# Point mutations in a minibinder against a YceI-like protein

The target was the lipid/polyisoprenoid-binding YceI-like domain-containing protein.

Target sequence: MVMTKWFFEPGHTAAEFRARHMMVTYVRGQLKNVHGLLEVDPDEPEKARVEATVDATQVYTGQPQRDAHLRSADFFDVEHHPTWTFVGSRIHQASGIEFEVTGELMVRGVTRLVTFDVTYLGQWDTPWWEEGRDLGPRRRAGFTARTRINRHDFGVSWNDVVDRGGVVVSSMVDVTVDVEAVLEPIETAA

Starting minibinder sequence: QKYDRPLTSLEIFFAAAPLIVKENFTGEESMATIRELRRQGITDADEARREFELAYYAYKRANQ

The predicted pose of the binder on its target:
Amino acid sequence: MVMTKWFFEPGHTAAEFRARHMMVTYVRGQLKNVHGLLEVDPDEPEKARVEATVDATQVYTGQPQRDAHLRSADFFDVEHHPTWTFVGSRIHQASGIEFEVTGELMVRGVTRLVTFDVTYLGQWDTPWWEEGRDLGPRRRAGFTARTRINRHDFGVSWNDVVDRGGVVVSSMVDVTVDVEAVLEPIETAA
Amino acid sequence: QKYDRPLTSLEIFFAAAPLIVKENFTGEESMATIRELRRQGITDADEARREFELAYYAYKRANQ
Repeated sequence: MVMTKWFFEPGHTAAEFRARHMMVTYVRGQLKNVHGLLEVDPDEPEKARVEATVDATQVYTGQPQRDAHLRSADFFDVEHHPTWTFVGSRIHQASGIEFEVTGELMVRGVTRLVTFDVTYLGQWDTPWWEEGRDLGPRRRAGFTARTRINRHDFGVSWNDVVDRGGVVVSSMVDVTVDVEAVLEPIETAA
Repeated sequence: QKYDRPLTSLEIFFAAAPLIVKENFTGEESMATIRELRRQGITDADEARREFELAYYAYKRANQ
């Protein structure tokens, strides 16, 4: 069986992160337009390989001053580290639709081994039009991936101390990535 | 990095990732550009990075 290639559709692929604020509630941020390439033999999914990348300068929480602080040298330092990447190569199938994908996550120029819990959501043929042309159907697949990371492992160590020794933003960050991937068609006659 | 074989699609993607995110390629743009570099048989990641940009803009001009 030949490896199939699936390209992330960045307009439908995004990451969300959340952390506790003042130890009271969660604050969420987004990184939209996640790019990626998945190579998989559907008969041997544990041999799949995936790479993803995102423009960290686009971090968004909905509050401009918070977004500016997240981009600053105090936090993500996106001037010097504008691109985050994940290179996954070890995949364990936990069930028919559940996988553990382990790989190297680089954030703020620091690389750490991270495991995502991934649920395969299914695949369907969908209409495909580009610039007014009917290009025929494309197969699309969906995934949701979840992990929890310690931001200090990546040098993201800014915090304020509040009364009684609390912290402004938690060390542990929940990450969810929702992926829509499009199958590269096998060459066909026009 | 140089190899004794043509780069794989993932190796080309990795080499070009800064451009792909900076220019916010669609999935189709990435697919078409990577396919062209595979056809050229490039074996060096630095060459792939340089040629990726050229191939992308050629693709864009041909599809306007």

All structures and binding effects described here were computed, and would need to be confirmed by experiment.

## A17T

The predicted effect of A17T on binding was strongly detrimental. In the starting design, A17 in helix 1 of the binder rested against T53 on a target strand. With threonine in its place, no reliable complex could be modeled, possibly because a β-branched side chain needed more room than the site offered. The starting design remained the incumbent, the best design so far.

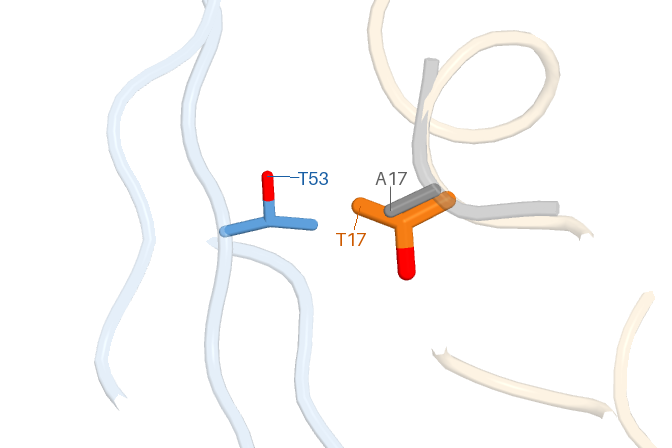
A17T laid onto the earlier design's pose, with the old side chain in gray, the new one in orange and target T53 in blue. Here and below, any dashes link polar atoms that lie close in one sampled model; the discussion ignores those that don't recur across predictions.

## I20T

Modeling suggested that, upon the I20T mutation, the binder lost much of its affinity for the target. I20, in helix 1, had packed against target H35, whereas the threonine variant had no well-defined binding mode. A shorter, more polar side chain may have covered the histidine ring too poorly. The mutation was discarded.

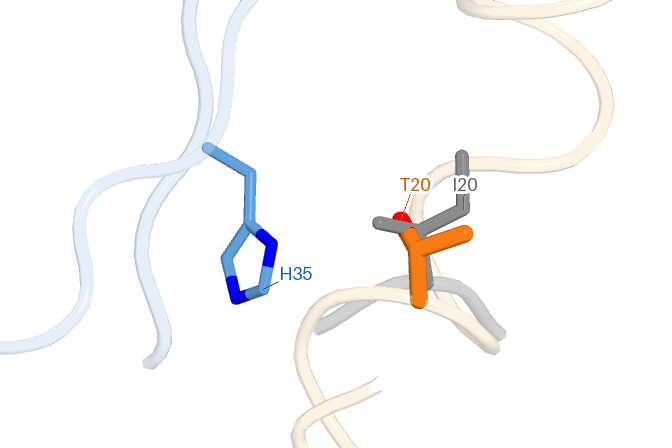
I20T superimposed on the earlier pose, beside target H35.

## I20H

The I20H variant showed greatly reduced predicted binding to the target. It replaced the aliphatic partner of target H35 with a polar ring, and the binder could no longer be placed with confidence. Taken with I20T, this suggested that bulk could not substitute for the nonpolar surface or shape of isoleucine. I20 was retained.

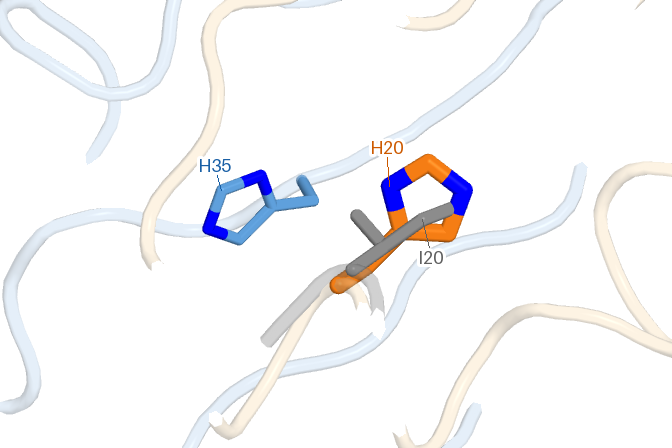
I20H and target H35, with the variant overlaid on the earlier pose.

## V21H

Relative to the incumbent, V21H was predicted to bind far worse. V21, near the end of helix 1, had nestled among target H35, T53, V54 and D55. No dependable bound arrangement emerged with histidine, whose ring was probably too large or too polar for that space. The incumbent was unchanged.

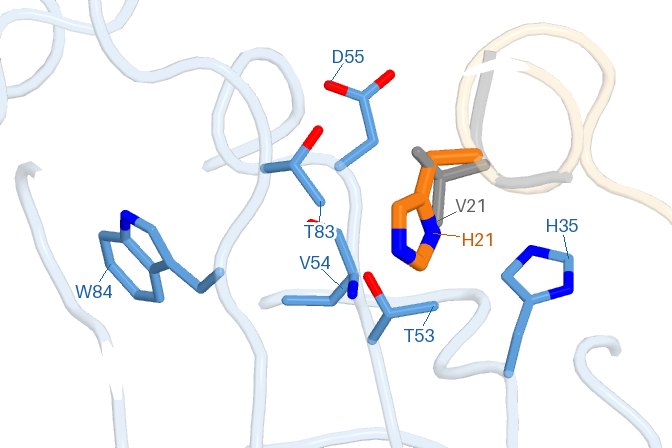
V21H laid onto the earlier pose, among target H35, T53, V54, D55, T83 and W84.

## A17M

Predicted affinity for the A17M variant fell sharply. Methionine put a long, flexible side chain where alanine had met target T53, and the model yielded no convincing complex. Since a polar and a nonpolar replacement had both fared badly, size was the likelier constraint at this position. Alanine was kept.

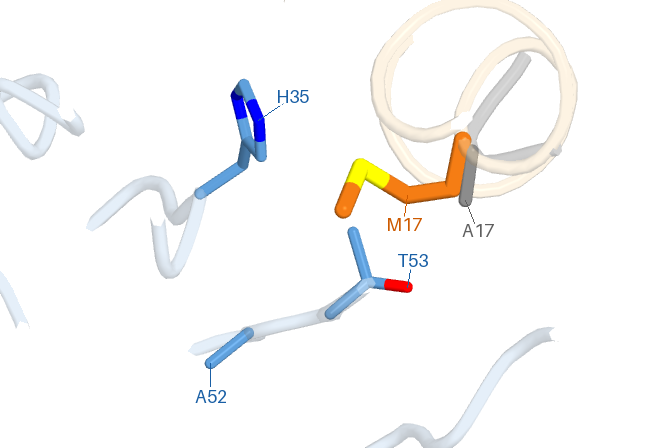
A17M superimposed on the earlier pose, near target H35, A52 and T53.

## S30L

The computed effect of S30L on binding was favorable. S30, in helix 2, already touched F7 on a target strand, and leucine kept that partner while presumably offering its ring more hydrophobic surface. Elsewhere, binder F13 and R35 gained packing against target A52 and E187, respectively, while binder F14 lost its packing against target E51, as did binder I34 against target F7. The S30L variant became the incumbent.

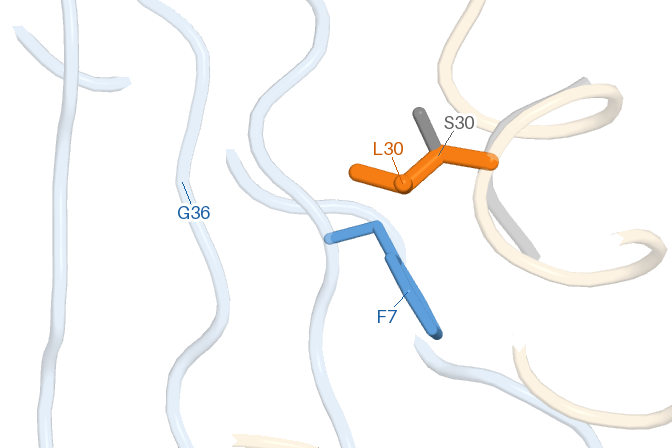
S30L with target F7 and G36.

## F14Q

Modeling suggested that, with F14Q, the binder roughly retained its affinity for the target. F14, in helix 1, had leaned on target V87, whereas glutamine only grazed target E51 and V87. Binder S9 also picked up packing against target K5. The aromatic contact appeared to contribute little, but the mutation offered no clear advantage and was not adopted.

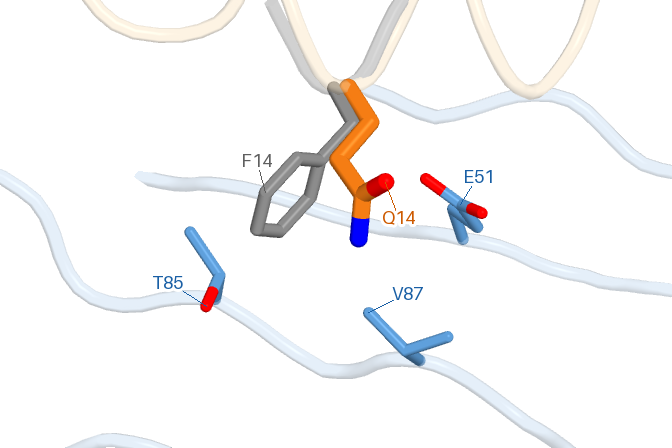
F14Q beside target E51, T85 and V87.

## T8D

The T8D variant showed essentially unchanged binding in the predictions. T8, in the loop before helix 1, had made only marginal contact with target R49, and aspartate turned this into a salt bridge. Meanwhile, binder R35 lost its packing and salt bridge with target E187. The changes may have offset each other, or each may have been worth little. The incumbent kept T8.

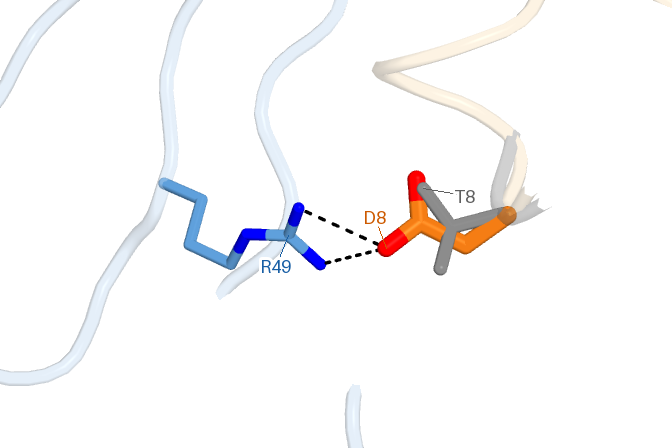
T8D alongside target R49.

## F14A

Relative to the incumbent, F14A was expected to bind about equally well. Truncation to alanine removed the packing against target V87 and left only a glancing contact with target E51. As with glutamine, the phenyl ring seemed dispensable. The mutation was not carried forward.

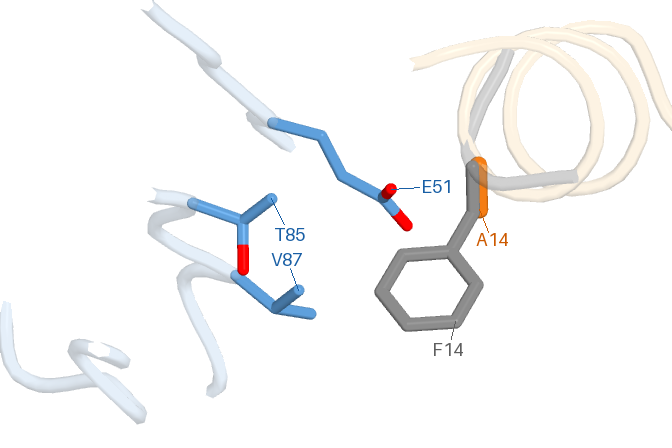
F14A with target E51, T85 and V87.

## I20Q

Predicted affinity for the I20Q variant dropped steeply. Glutamine brought a flexible chain and an amide to the site where isoleucine had covered target H35, and the bound geometry became uncertain. Together with threonine and histidine, it indicated that hydrogen-bonding potential was probably a poor exchange for nonpolar packing here. I20 stayed.

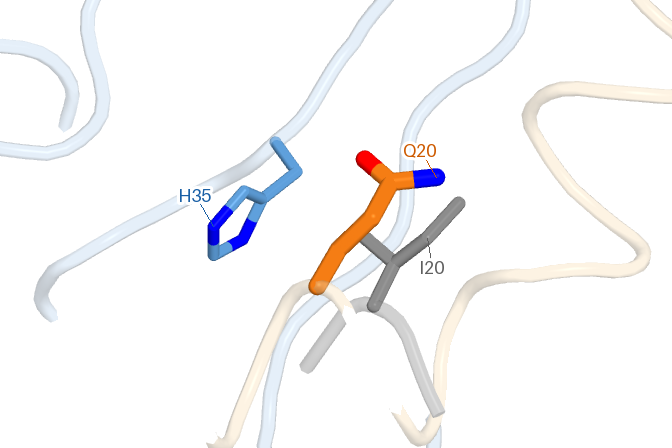
I20Q next to target H35.

## L30F

The modeled effect of L30F on binding was severely detrimental. Leucine had packed against target F7, and although two phenyl rings can pair favorably, this variant gave no reliable complex. The site apparently rewarded the step from serine to leucine but could not accommodate a larger, rigid ring. L30 was preserved.

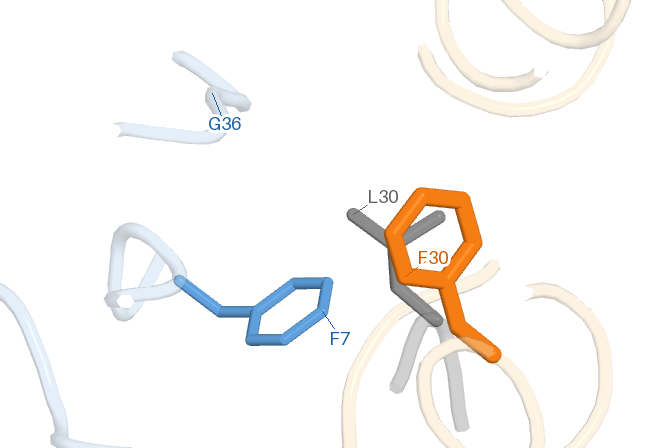
L30F overlaid on the earlier pose, near target F7 and G36.

## V21M

Modeling suggested that, upon the V21M mutation, the binder suffered a large loss of affinity. In the incumbent, V21 lay against target T53, V54 and D55, but the methionine variant could not be positioned with any certainty. Because methionine is nonpolar, excess size was a more plausible common explanation for V21M and V21H than polarity. Valine was retained.

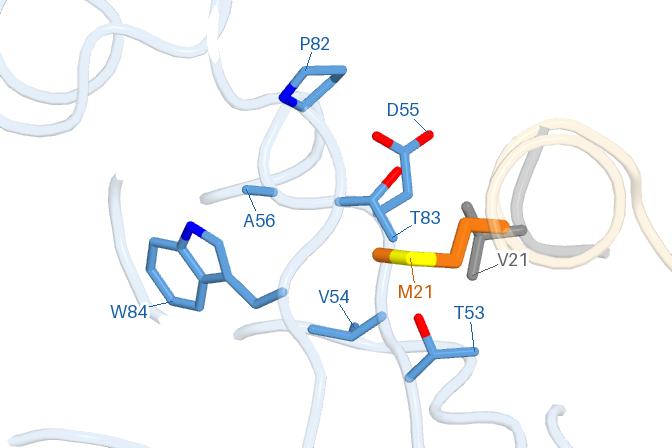
V21M laid onto the earlier pose, with target residues including T53, V54, D55 and T83.

## M31F

The M31F variant showed reduced predicted binding to the target. At this helix 2 position, phenylalanine packed against target F7 and E184, just as methionine had, but contacts shifted elsewhere. Binder F13 and N24 lost packing against target A52 and N33, while binder F14 and T26 gained it against target E51 and P10, respectively. Binder E29 also came close to the like-charged target E130. The stiffer side chain may have nudged the binder into a less favorable fit, and the mutation was rejected.

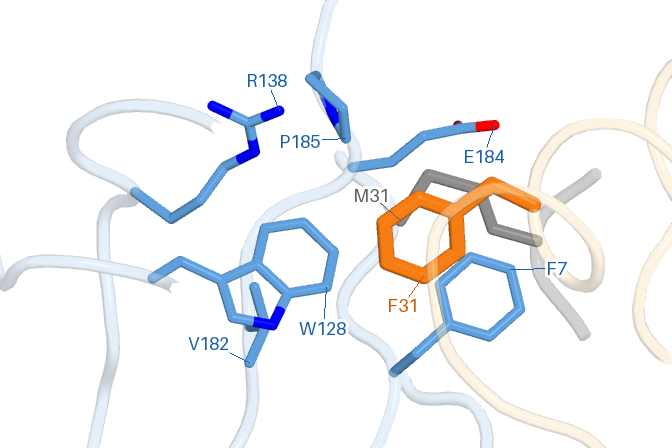
M31F among target F7, W128, R138, V182, E184 and P185.

## L10A

Compared with the incumbent, L10A was computed to bind much more weakly. L10, early in helix 1, had spanned target L37, E39, R49 and E51, whereas alanine scarcely reached the target's L37, E39 and E51. Leucine probably acted as an anchor, covering both the target leucine and the aliphatic stems of the charged residues around it. L10 was kept.

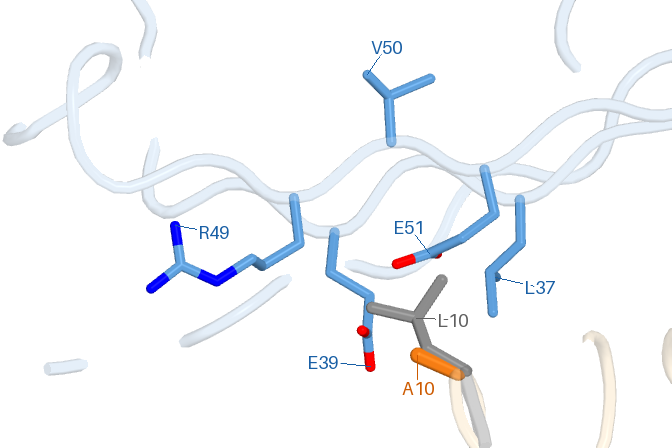
L10A with target L37, E39, R49, V50 and E51.

## R39I

Predicted affinity for the R39I variant stayed about the same. Neither arginine nor isoleucine made a persistent contact with the target from this helix 2 position, which probably explained the tolerance. Binder E28 gained packing against target E130, and binder R35 lost its packing and salt bridge with target E187, with no evident net effect. The incumbent stood.

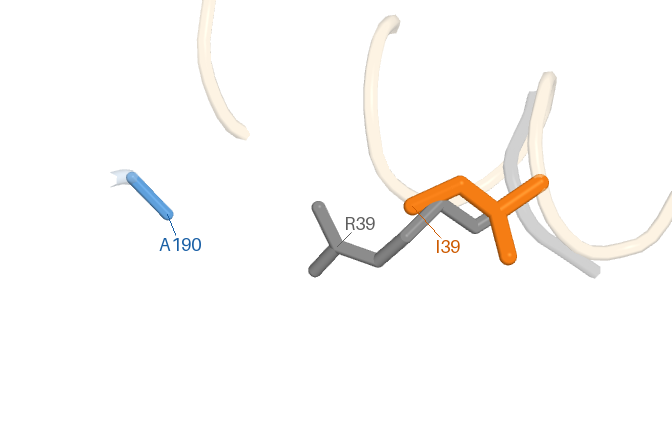
R39I shown with target A190.

## F14R

The predicted effect of F14R on binding was favorable. Arginine gave up the contact that phenylalanine had made with target V87, and instead packed against target E51 and formed a salt bridge with it. Binder S9 gained packing against target K5, although the same had occurred with F14Q without benefit. Since glutamine and alanine had been neutral, the charge pair was the likely source of the gain. This variant, carrying S30L and F14R, became the incumbent.

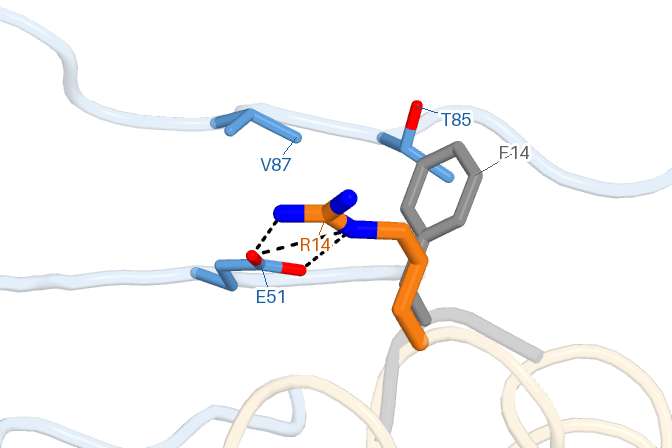
F14R beside target E51, T85 and V87.

## R35K

Modeling suggested that, with R35K, the binder kept approximately the same affinity. R35, in helix 2, had packed against target E184 and formed a salt bridge with it, whereas lysine paired with target E187. This acidic stretch seemed to accept either basic side chain. The mutation was not taken forward.

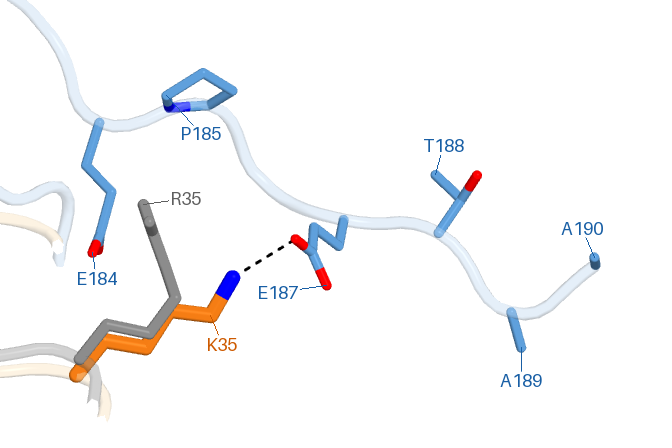
R35K with target E184, P185 and E187 through A190.

## G27S

The G27S variant showed improved predicted binding to the target. G27, at the start of helix 2, had only brushed target F7, F8, E9 and P10. Serine formed a hydrogen bond with target E9, and probably helped by adding a directional interaction with that loop at little cost in bulk. G27S joined S30L and F14R in the incumbent.

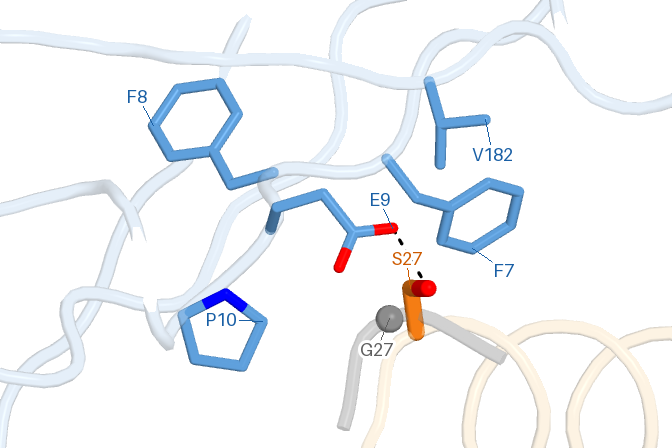
G27S near target F7, F8, E9, P10 and V182.

## F14R, G27S and S30L together

The best design overall carried F14R, G27S and S30L. It was predicted to bind far better than the starting design, and its interface was modeled with confidence.

Final minibinder sequence: QKYDRPLTSLEIFRAAAPLIVKENFTSEELMATIRELRRQGITDADEARREFELAYYAYKRANQ

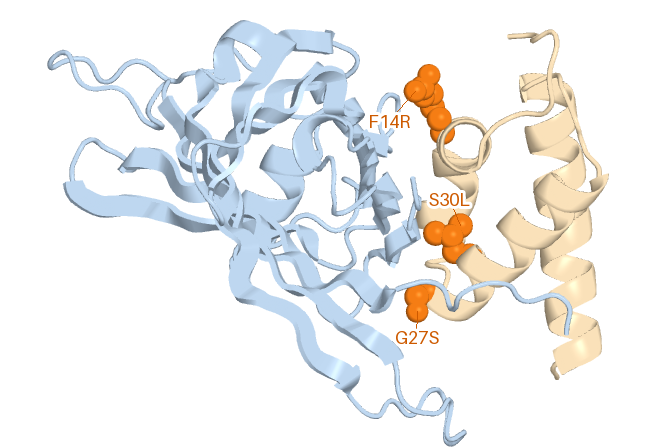
The whole final complex, with the target in pale blue, the binder in pale orange and the side chains that differ from the start as orange spheres.

## What the predictions favored against this target

The predictions favored closely fitted nonpolar side chains along helix 1, facing the target strands. Binder position 10 appeared to need the reach of leucine to cover target L37 and its neighbors. Alanine at position 17 and valine at position 21 suited the apparently tight space around target T53, and isoleucine at position 20 suited target H35. Binder F13 also packed broadly across these strands, and binder S9 and N24 formed hydrogen bonds with target K5 and H35, but these positions were never varied.

On helix 2, the models preferred nonpolar, nonaromatic side chains against target F7, namely leucine at position 30 and methionine at position 31. Around the nonpolar contacts, they favored arginine at binder position 14 for target E51 and serine at position 27 for target E9. Either arginine or lysine served at binder position 35, near target E184 and E187. A new salt bridge did not guarantee a predicted gain, as T8D showed.

The changes to avoid, according to the predictions, were truncation at binder position 10, larger residues at 17 and 21, polar residues at 20, and phenylalanine at 31 and especially at 30.